Recognition of a lipoyl-binding domain by an antibody Fv

The target is a lipoyl-binding domain-containing protein, or one domain of it, from a Candidatus Acetothermia bacterium.

Target sequence: MSEENDKYLHLPDLGEVDEVTIVEWLKGEGESFAVGDDLVEVETEKTTFIVDAPAAGRIERILRRAGEKACTGDRLAELTSQL

Starting antibody Fv: VH: EVQLQESGPSLVKPSQTLSLTCSVTGDSVTRLELSWIRKFPGNKLEYMGYILVSGKIFYHPSLKSRISITRDTSKNQYYLQLNSVTTEDTATYYCASRRKAVWGAGTTVTVSS VL: DIVLTQSPATLSVTPGDSVSLSCRASQSVSIILHWYQQKSHESPRLLIKYATRSVSGIPSRFSGSGSGTDFTLSINSVETEDFGMYFCQQQLDVPLTFGGGTKLEIK

Structure prediction before any mutation:
């Protein structure tokens, strides 16, 4: 439960958005980040949105790469948290 | 670091076409969401249109019949064309990149006889 | 069009006061609302993104709250450099729209 949020970055609920496309990862695999750092930009059918870090951590593995699609709640990356 | 610079005429006559250029340095126009925004006298701001990284373009519905937004990847430039201007198009025009939180300095365009 | 209504239109304060600026949307914009500051003769500057998220280089006295239709920009202990225009902007739906602005001025 909390392990899911500690281990994975999820696409947040963007309201009336069904699907997004990954535009660009702003942190790479193995790169550390602080809470609130911009991690990935996604594109909806009308605009873009930046998913930020909910906690400090590190990108362990990217699960959805640039050009791939994702829906609300999908896992975007594996994280190593700093607990 | 991304930098944006607007250029173009400061005075345009009614019924003419306003043409502005945004020169981009520090990243490619193909990797940025780029916008044209204008500020009217009286401090009102209007999002005129923008291009997504995918290349999809959106125009403000009230401008759709007379606006054109294009880009030139070889020059790394981004363009606004606004046809059939009136005095109500007098404004300061900005190009901006929302992801990078960067705006150009703005260029003031007066539409007058 | 999503209309953003900012209130008050003008806010006159003394440096050191704490203030709140309101932005109300005509329909839900979720958290996809941003706050900009524009001082005289300057380009707009992003203060708060996605309703509550801080922006690098922006003083911590600026904070945002709200979601859906009702949003607030708070300035804790206004400084003389803070006087100017403040705009909210929604990014959920086309056309992207700005609020009418709040002018923060010295009393």
């Amino acid at each position: 439960m909390s392990e899911e949020n500690d281990k994975y970055l999820h696409l947040p609920d963007l309201g009336e958005v069904d699907e997004v496309t990954i535009v660009e990862w702003l942190k790479g695999e193995g790169e550390s980040f602080a809470v609130g750092d911009d991690l990935v930009e996604v594109e909806t059918e009308k605009t873009t949105f930046i998913v930020d870090a909910p906690a400090a951590g590190r990108i362990e593995r990217i699960l959805r790469r640039a050009g791939e699609k994702a829906c609300t709640g999908d896992r975007l990356a594996e994280l190593t948290s700093q607990l | 670091e991304v930098q944006l610079q607007e250029s173009g005429p400061s005075l345009v006559k009614p019924s003419q076409t306003l043409s502005l250029t945004c020169s981009v340095t520090g990243d490619s126009v193909t990797r940025l969401e780029l916008s044209w925004i204008r500020k009217f006298p009286g401090n009102k701001l209007e999002y005129m249109g923008y291009i997504l990284v995918s290349g999809k373009i959106f125009y403000h519905p009230s401008l759709k019949s007379r606006i054109s937004i294009t880009r030139d990847t070889s020059k790394n430039q981004y363009y606004l064309q606004l046809n059939s201007v009136t005095t109500e198009d007098t404004a300061t025009y900005y190009c901006a990149s929302r992801r990078k939180a960067v705006w150009g300095a703005g260029t003031t365009v007066t539409v007058s006889s | 069009d999503i209309v953003l209504t900012q209130s008050p239109a003008t806010l006159s304060v003394t440096p050191g006061d704490s203030v709140s600026l309101s932005c109300r949307a005509s329909q839900s914009v979720s958290i996809i609302l941003h706050w900009y500051q524009q001082k005289s003769h300057e380009s707009p500057r992003l203060l708060i993104k996605y309703a509550t998220r801080s922006v690098s280089g922006i003083p911590s006295r600026f904070s945002g709250s709200g979601s859906g239709t009702d949003f607030t920009l708070s300035i804790n202990s206004v400084e003389t450099e803070d006087f100017g225009m403040y705009f909210c902007q929604q990014q959920l739906d086309v056309p992207l729209t700005f609020g009418g602005g709040t002018k923060l001025e010295i009393k």

The site spans several strands and loops. Acidic residues, including Glu24, Glu41, Glu43 and Asp52, accompany the nonpolar Val23, Phe49 and Ile50, while a loop bearing Lys46 and Thr47 leads into the strand at Thr48. Binder residues are marked HC (heavy chain) or LC (light chain), and unmarked residues belong to the target. Numbering is sequential along each chain.

All structures and binding changes here are computed predictions, not measurements. Each trial starts from the best design so far, and only improvements are carried forward.

The first trial puts serine in place of HC Arg31 and tyrosine in place of HC Arg99, which diminishes predicted binding. HC Arg31 only grazes Glu24, but HC Arg99, in CDR-H3, forms salt bridges with Glu24 and Glu41. Removing positive charge from an acidic site is a plausible cost, although the variant cannot be placed reliably on the target.

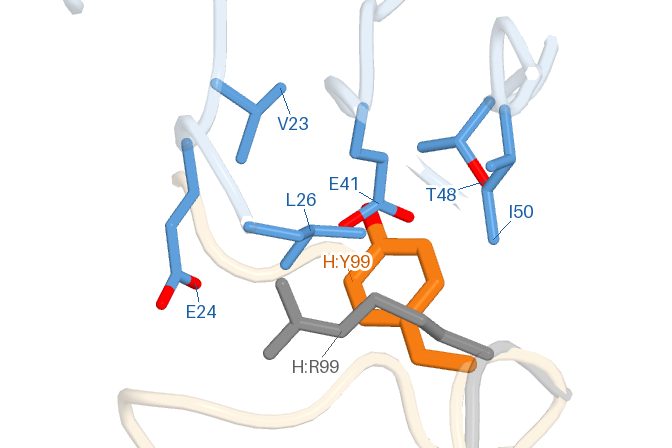
Tyrosine in place of HC Arg99, overlaid on the earlier pose near Glu24 and Glu41, with the old side chain gray, the new orange and target residues blue. Here and below, any dashes link polar atoms that lie close in one sampled model; the discussion ignores those that don't recur across predictions.

Leucine in place of HC Glu33, with aspartate in place of LC Gln91, leaves the Fv a stronger predicted binder. In CDR-H1, HC Glu33 hydrogen-bonds to Thr48 but lies near the like-charged Glu41, whereas leucine merely brushes Thr48. In CDR-L3, the glutamine's bonds to Thr47 and Thr48 give way to a backbone bond with Thr47. Relief of repulsion may outweigh these losses, though neither substitution is tested alone. Both are kept.

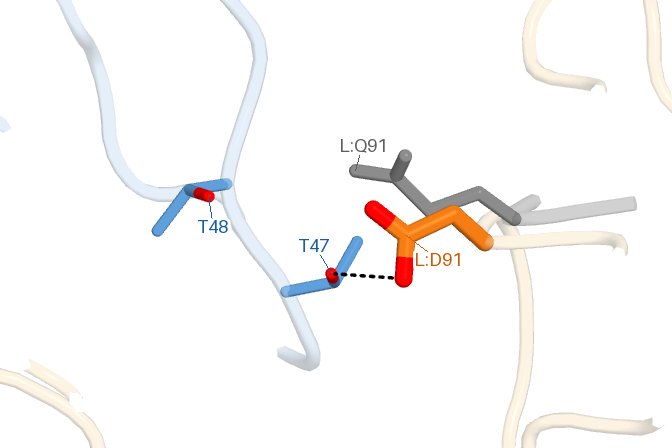
Aspartate in place of LC Gln91, with Thr47 and Thr48.

With proline in place of HC Val53, modelled binding is enhanced. This CDR-H2 residue still rests against Val23, and it trades a backbone hydrogen bond to Glu43 for contact with Thr48. The ring may both fit this surface and stiffen the loop. Proline is carried forward.

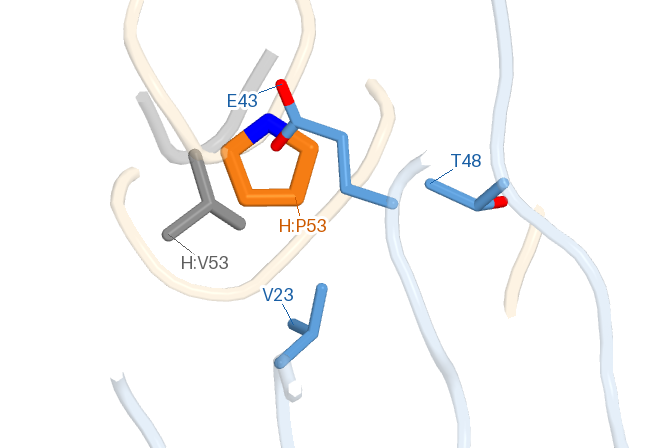
Proline in place of HC Val53, with Val23, Glu43 and Thr48.

Given phenylalanine in place of HC Tyr50 and arginine in place of HC Pro53, the variant is expected to fall short of the best design so far. Phenylalanine lacks the hydroxyl that bonds to the Lys46 backbone. Arginine gains a salt bridge with Glu24 but gives up contact with Thr48. Either loss could be responsible.

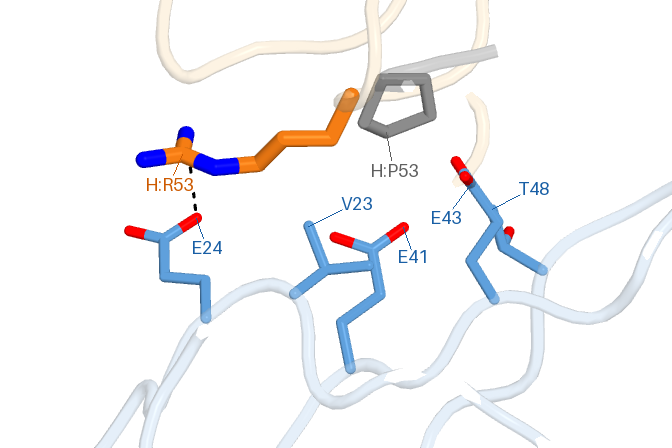
Arginine in place of HC Pro53, with Val23, Glu24 and Thr48.

The variant with valine in place of HC Leu52 should, by prediction, bind less tightly. Leucine lies against Glu43, Lys46 and Thr47. The shorter valine no longer reaches Lys46, which suggests that length matters at this CDR-H2 position.

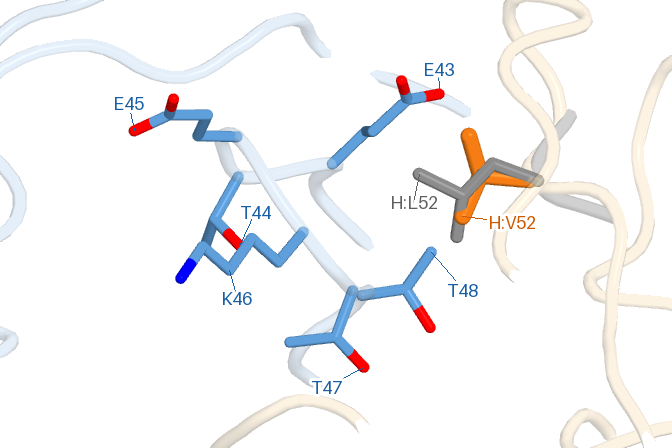
Valine in place of HC Leu52, with Glu43, Lys46 and Thr47.

Lysine in place of HC Arg99, with leucine in place of LC Ile32, confers improved predicted binding. Lysine retains the salt bridge to Glu24 but loses contact with Glu41 and Leu26. In CDR-L1, leucine meets Phe49 as isoleucine does. These contacts do not explain the gain. Both substitutions are kept.

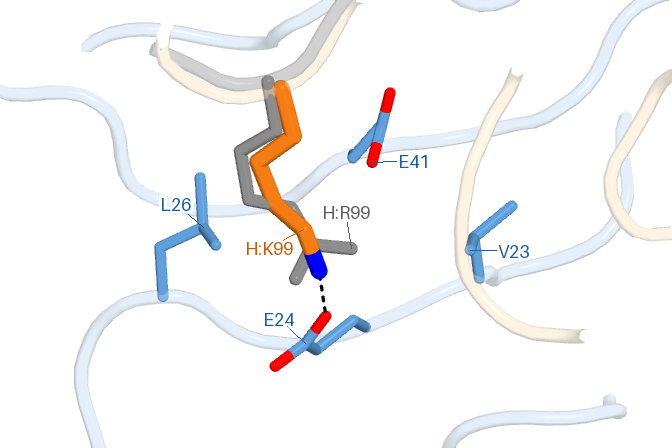
Lysine in place of HC Arg99, with Glu24, Leu26 and Glu41.

Tryptophan in place of LC Tyr50 leaves a far weaker predicted binder. This CDR-L2 tyrosine lies against Phe49 and hydrogen-bonds to the Ile50 backbone. Tryptophan touches both residues but loses the bond, so a larger ring apparently cannot replace a polar anchor on the strand.

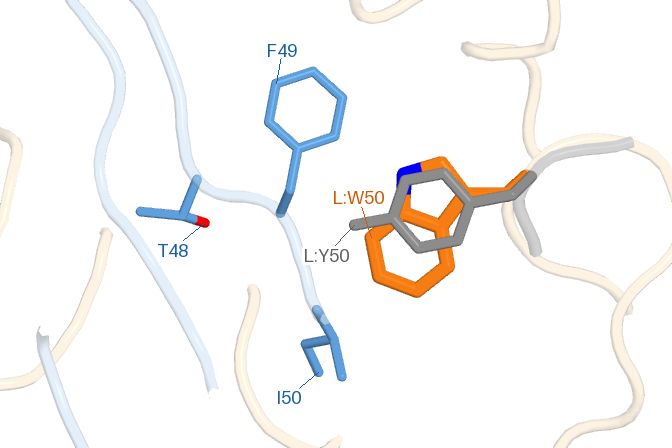
Tryptophan in place of LC Tyr50, with Phe49 and Ile50.

With asparagine in place of both HC Ser54 and LC Asp91, computed binding is greatly reduced. HC Asn54 preserves serine's hydrogen bonds to Glu43 and adds packing, while LC Asn91 gains a bond to Thr47. The contacts leave the decline unexplained, and neither substitution can be singled out.

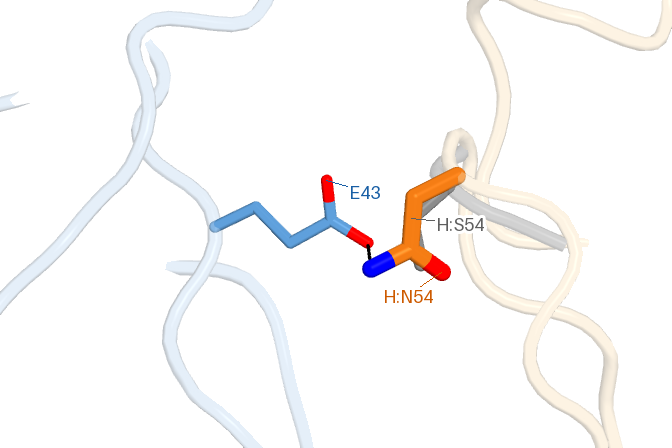
Asparagine in place of HC Ser54, with Glu43.

Given arginine in place of HC Lys99, the variant is expected to roughly equal the best design so far. Arginine recovers the Glu41 salt bridge and the Leu26 contact without evident benefit, so lysine stays. Since the two are interchangeable here, the earlier paired gain probably comes from LC Leu32.

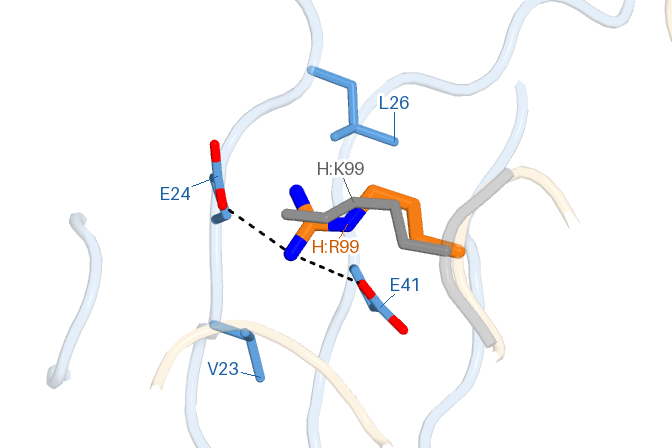
Arginine in place of HC Lys99, with Glu24, Leu26 and Glu41.

The variant with methionine in place of LC Tyr50 and proline in place of LC Arg53 is predicted to bind far less tightly. Both original residues bond to the Ile50 backbone, and the arginine also pairs with Asp52. Methionine only skims Phe49 and proline makes no lasting contact, so CDR-L2 appears to lose its hold on the strand.

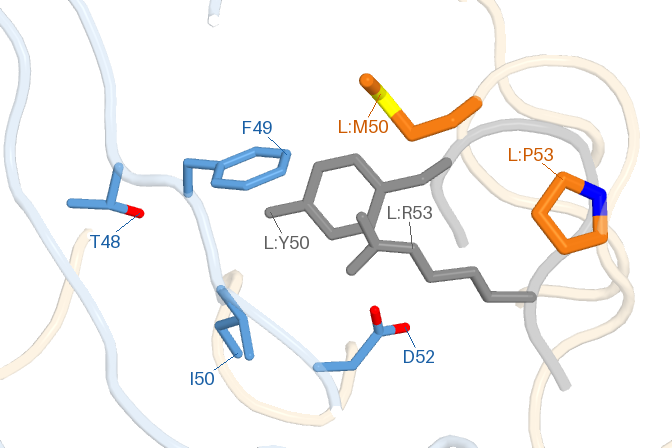
Methionine in place of LC Tyr50 and proline in place of LC Arg53, with Phe49, Ile50 and Asp52.

Glutamine in place of HC Arg98, with arginine in place of HC Lys99, confers improved modelled binding. HC Arg98 bonds to Thr47, whereas glutamine makes no persistent contact. HC Arg99 now lies along Glu41, Thr48 and Ile50 and hydrogen-bonds to Thr47 and Thr48, while HC Lys100 takes over the Glu24 salt bridge. Because arginine alone brings no gain, the neighboring substitution probably frees it to adopt this arrangement. Both are kept.

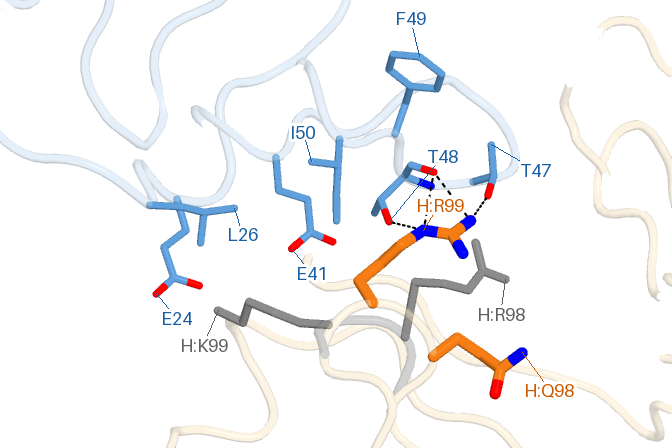
Glutamine in place of HC Arg98 and arginine in place of HC Lys99, with Glu41, Thr47, Thr48 and Ile50.

Proline in place of HC Arg99, with methionine in place of LC Tyr50, leaves a much weaker predicted binder. Proline still touches Glu41 and Ile50 but cannot donate hydrogen bonds to the threonines. Methionine loses hold of Phe49 and Ile50, and LC Arg53 also releases the Ile50 backbone. Both substitutions may contribute.

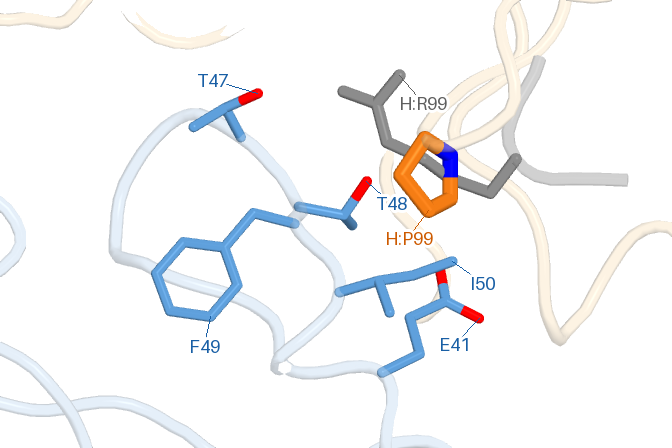
Proline in place of HC Arg99, with Glu41, Thr48 and Ile50.

With glutamate in place of HC Tyr50, predicted binding is sharply reduced. The hydrogen bond to the Lys46 backbone disappears, and glutamate forms no salt bridge with that lysine. Tyrosine's reach and hydroxyl seem to matter more than an opposite charge.

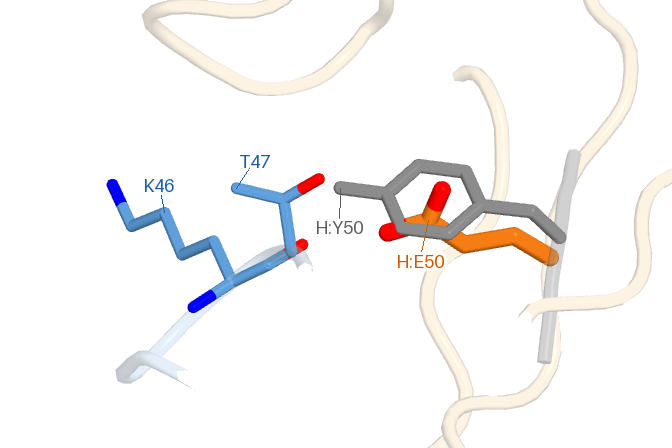
Glutamate in place of HC Tyr50, with Lys46 and Thr47.

Given valine in place of HC Tyr50 and arginine in place of LC Asp93, the variant is expected to fall far short of the best design so far. Lys46 loses both its backbone bond to the tyrosine and its salt bridge to the aspartate, the likely cause. Valine has no stable contact, and arginine only grazes Glu16.

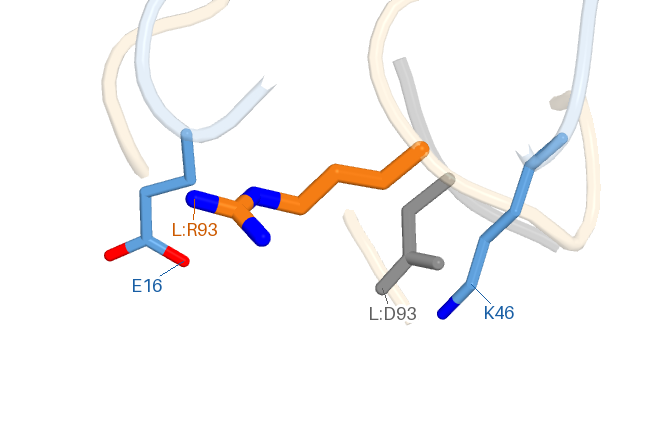
Arginine in place of LC Asp93, with Glu16 and Lys46.

The variant with valine in place of HC Leu33 and lysine in place of LC Arg53 is predicted to bind less tightly. Valine, like leucine, rests on Thr48. Lysine keeps the Asp52 salt bridge and adds bonds to Asp38 and the Gly36 backbone, but it leaves the Ile50 backbone, and LC Tyr50 stops packing against Ile50. A looser grip on the strand may be the cost, though the substitutions are not separated.

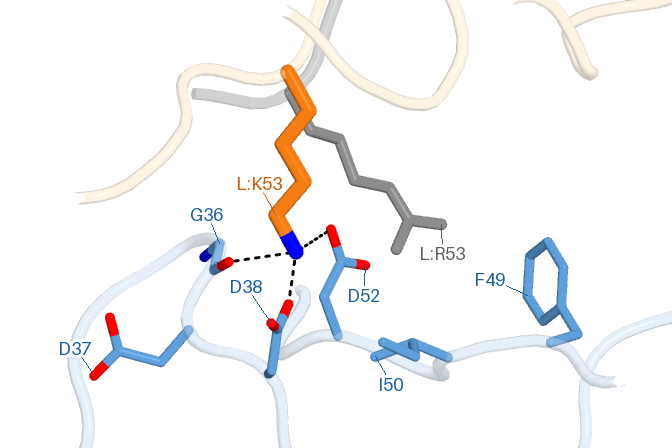
Lysine in place of LC Arg53, with Gly36, Asp38, Ile50 and Asp52.

The best design overall comes from the eleventh trial and carries HC Leu33, HC Pro53, HC Gln98, LC Leu32 and LC Asp91. It is predicted to bind far better than the start, through a confidently modelled interface.

Final sequence: VH: EVQLQESGPSLVKPSQTLSLTCSVTGDSVTRLLLSWIRKFPGNKLEYMGYILPSGKIFYHPSLKSRISITRDTSKNQYYLQLNSVTTEDTATYYCASQRKAVWGAGTTVTVSS VL: DIVLTQSPATLSVTPGDSVSLSCRASQSVSILLHWYQQKSHESPRLLIKYATRSVSGIPSRFSGSGSGTDFTLSINSVETEDFGMYFCQQDLDVPLTFGGGTKLEIK

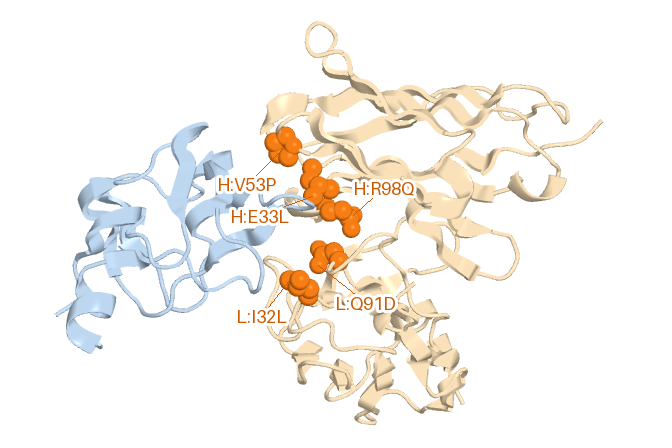
The final complex, with the target pale blue, the binder pale orange and side chains that differ from the start as orange spheres.

The predictions favor a binder that hydrogen-bonds to the target backbone between Lys46 and Ile50, using HC Tyr50, HC Arg99, LC Tyr50 and LC Arg53. HC Arg99 does better beside glutamine than beside another arginine. Nonpolar support comes from HC Leu52 on the loop, HC Leu33 and HC Pro53 at Thr48, and LC Leu32 at Phe49. The favored design also places HC Ser54 at Glu43, and pairs LC Asp93 with Lys46, HC Lys100 with Glu24, LC Lys49 with Asp38 and LC Arg53 with Asp52.

The predictions argue against replacing either anchoring tyrosine, shortening HC Leu52 and, less certainly, placing an acid beside Glu41. Although the site is acidic, extra salt bridges alone do not assure better predicted binding.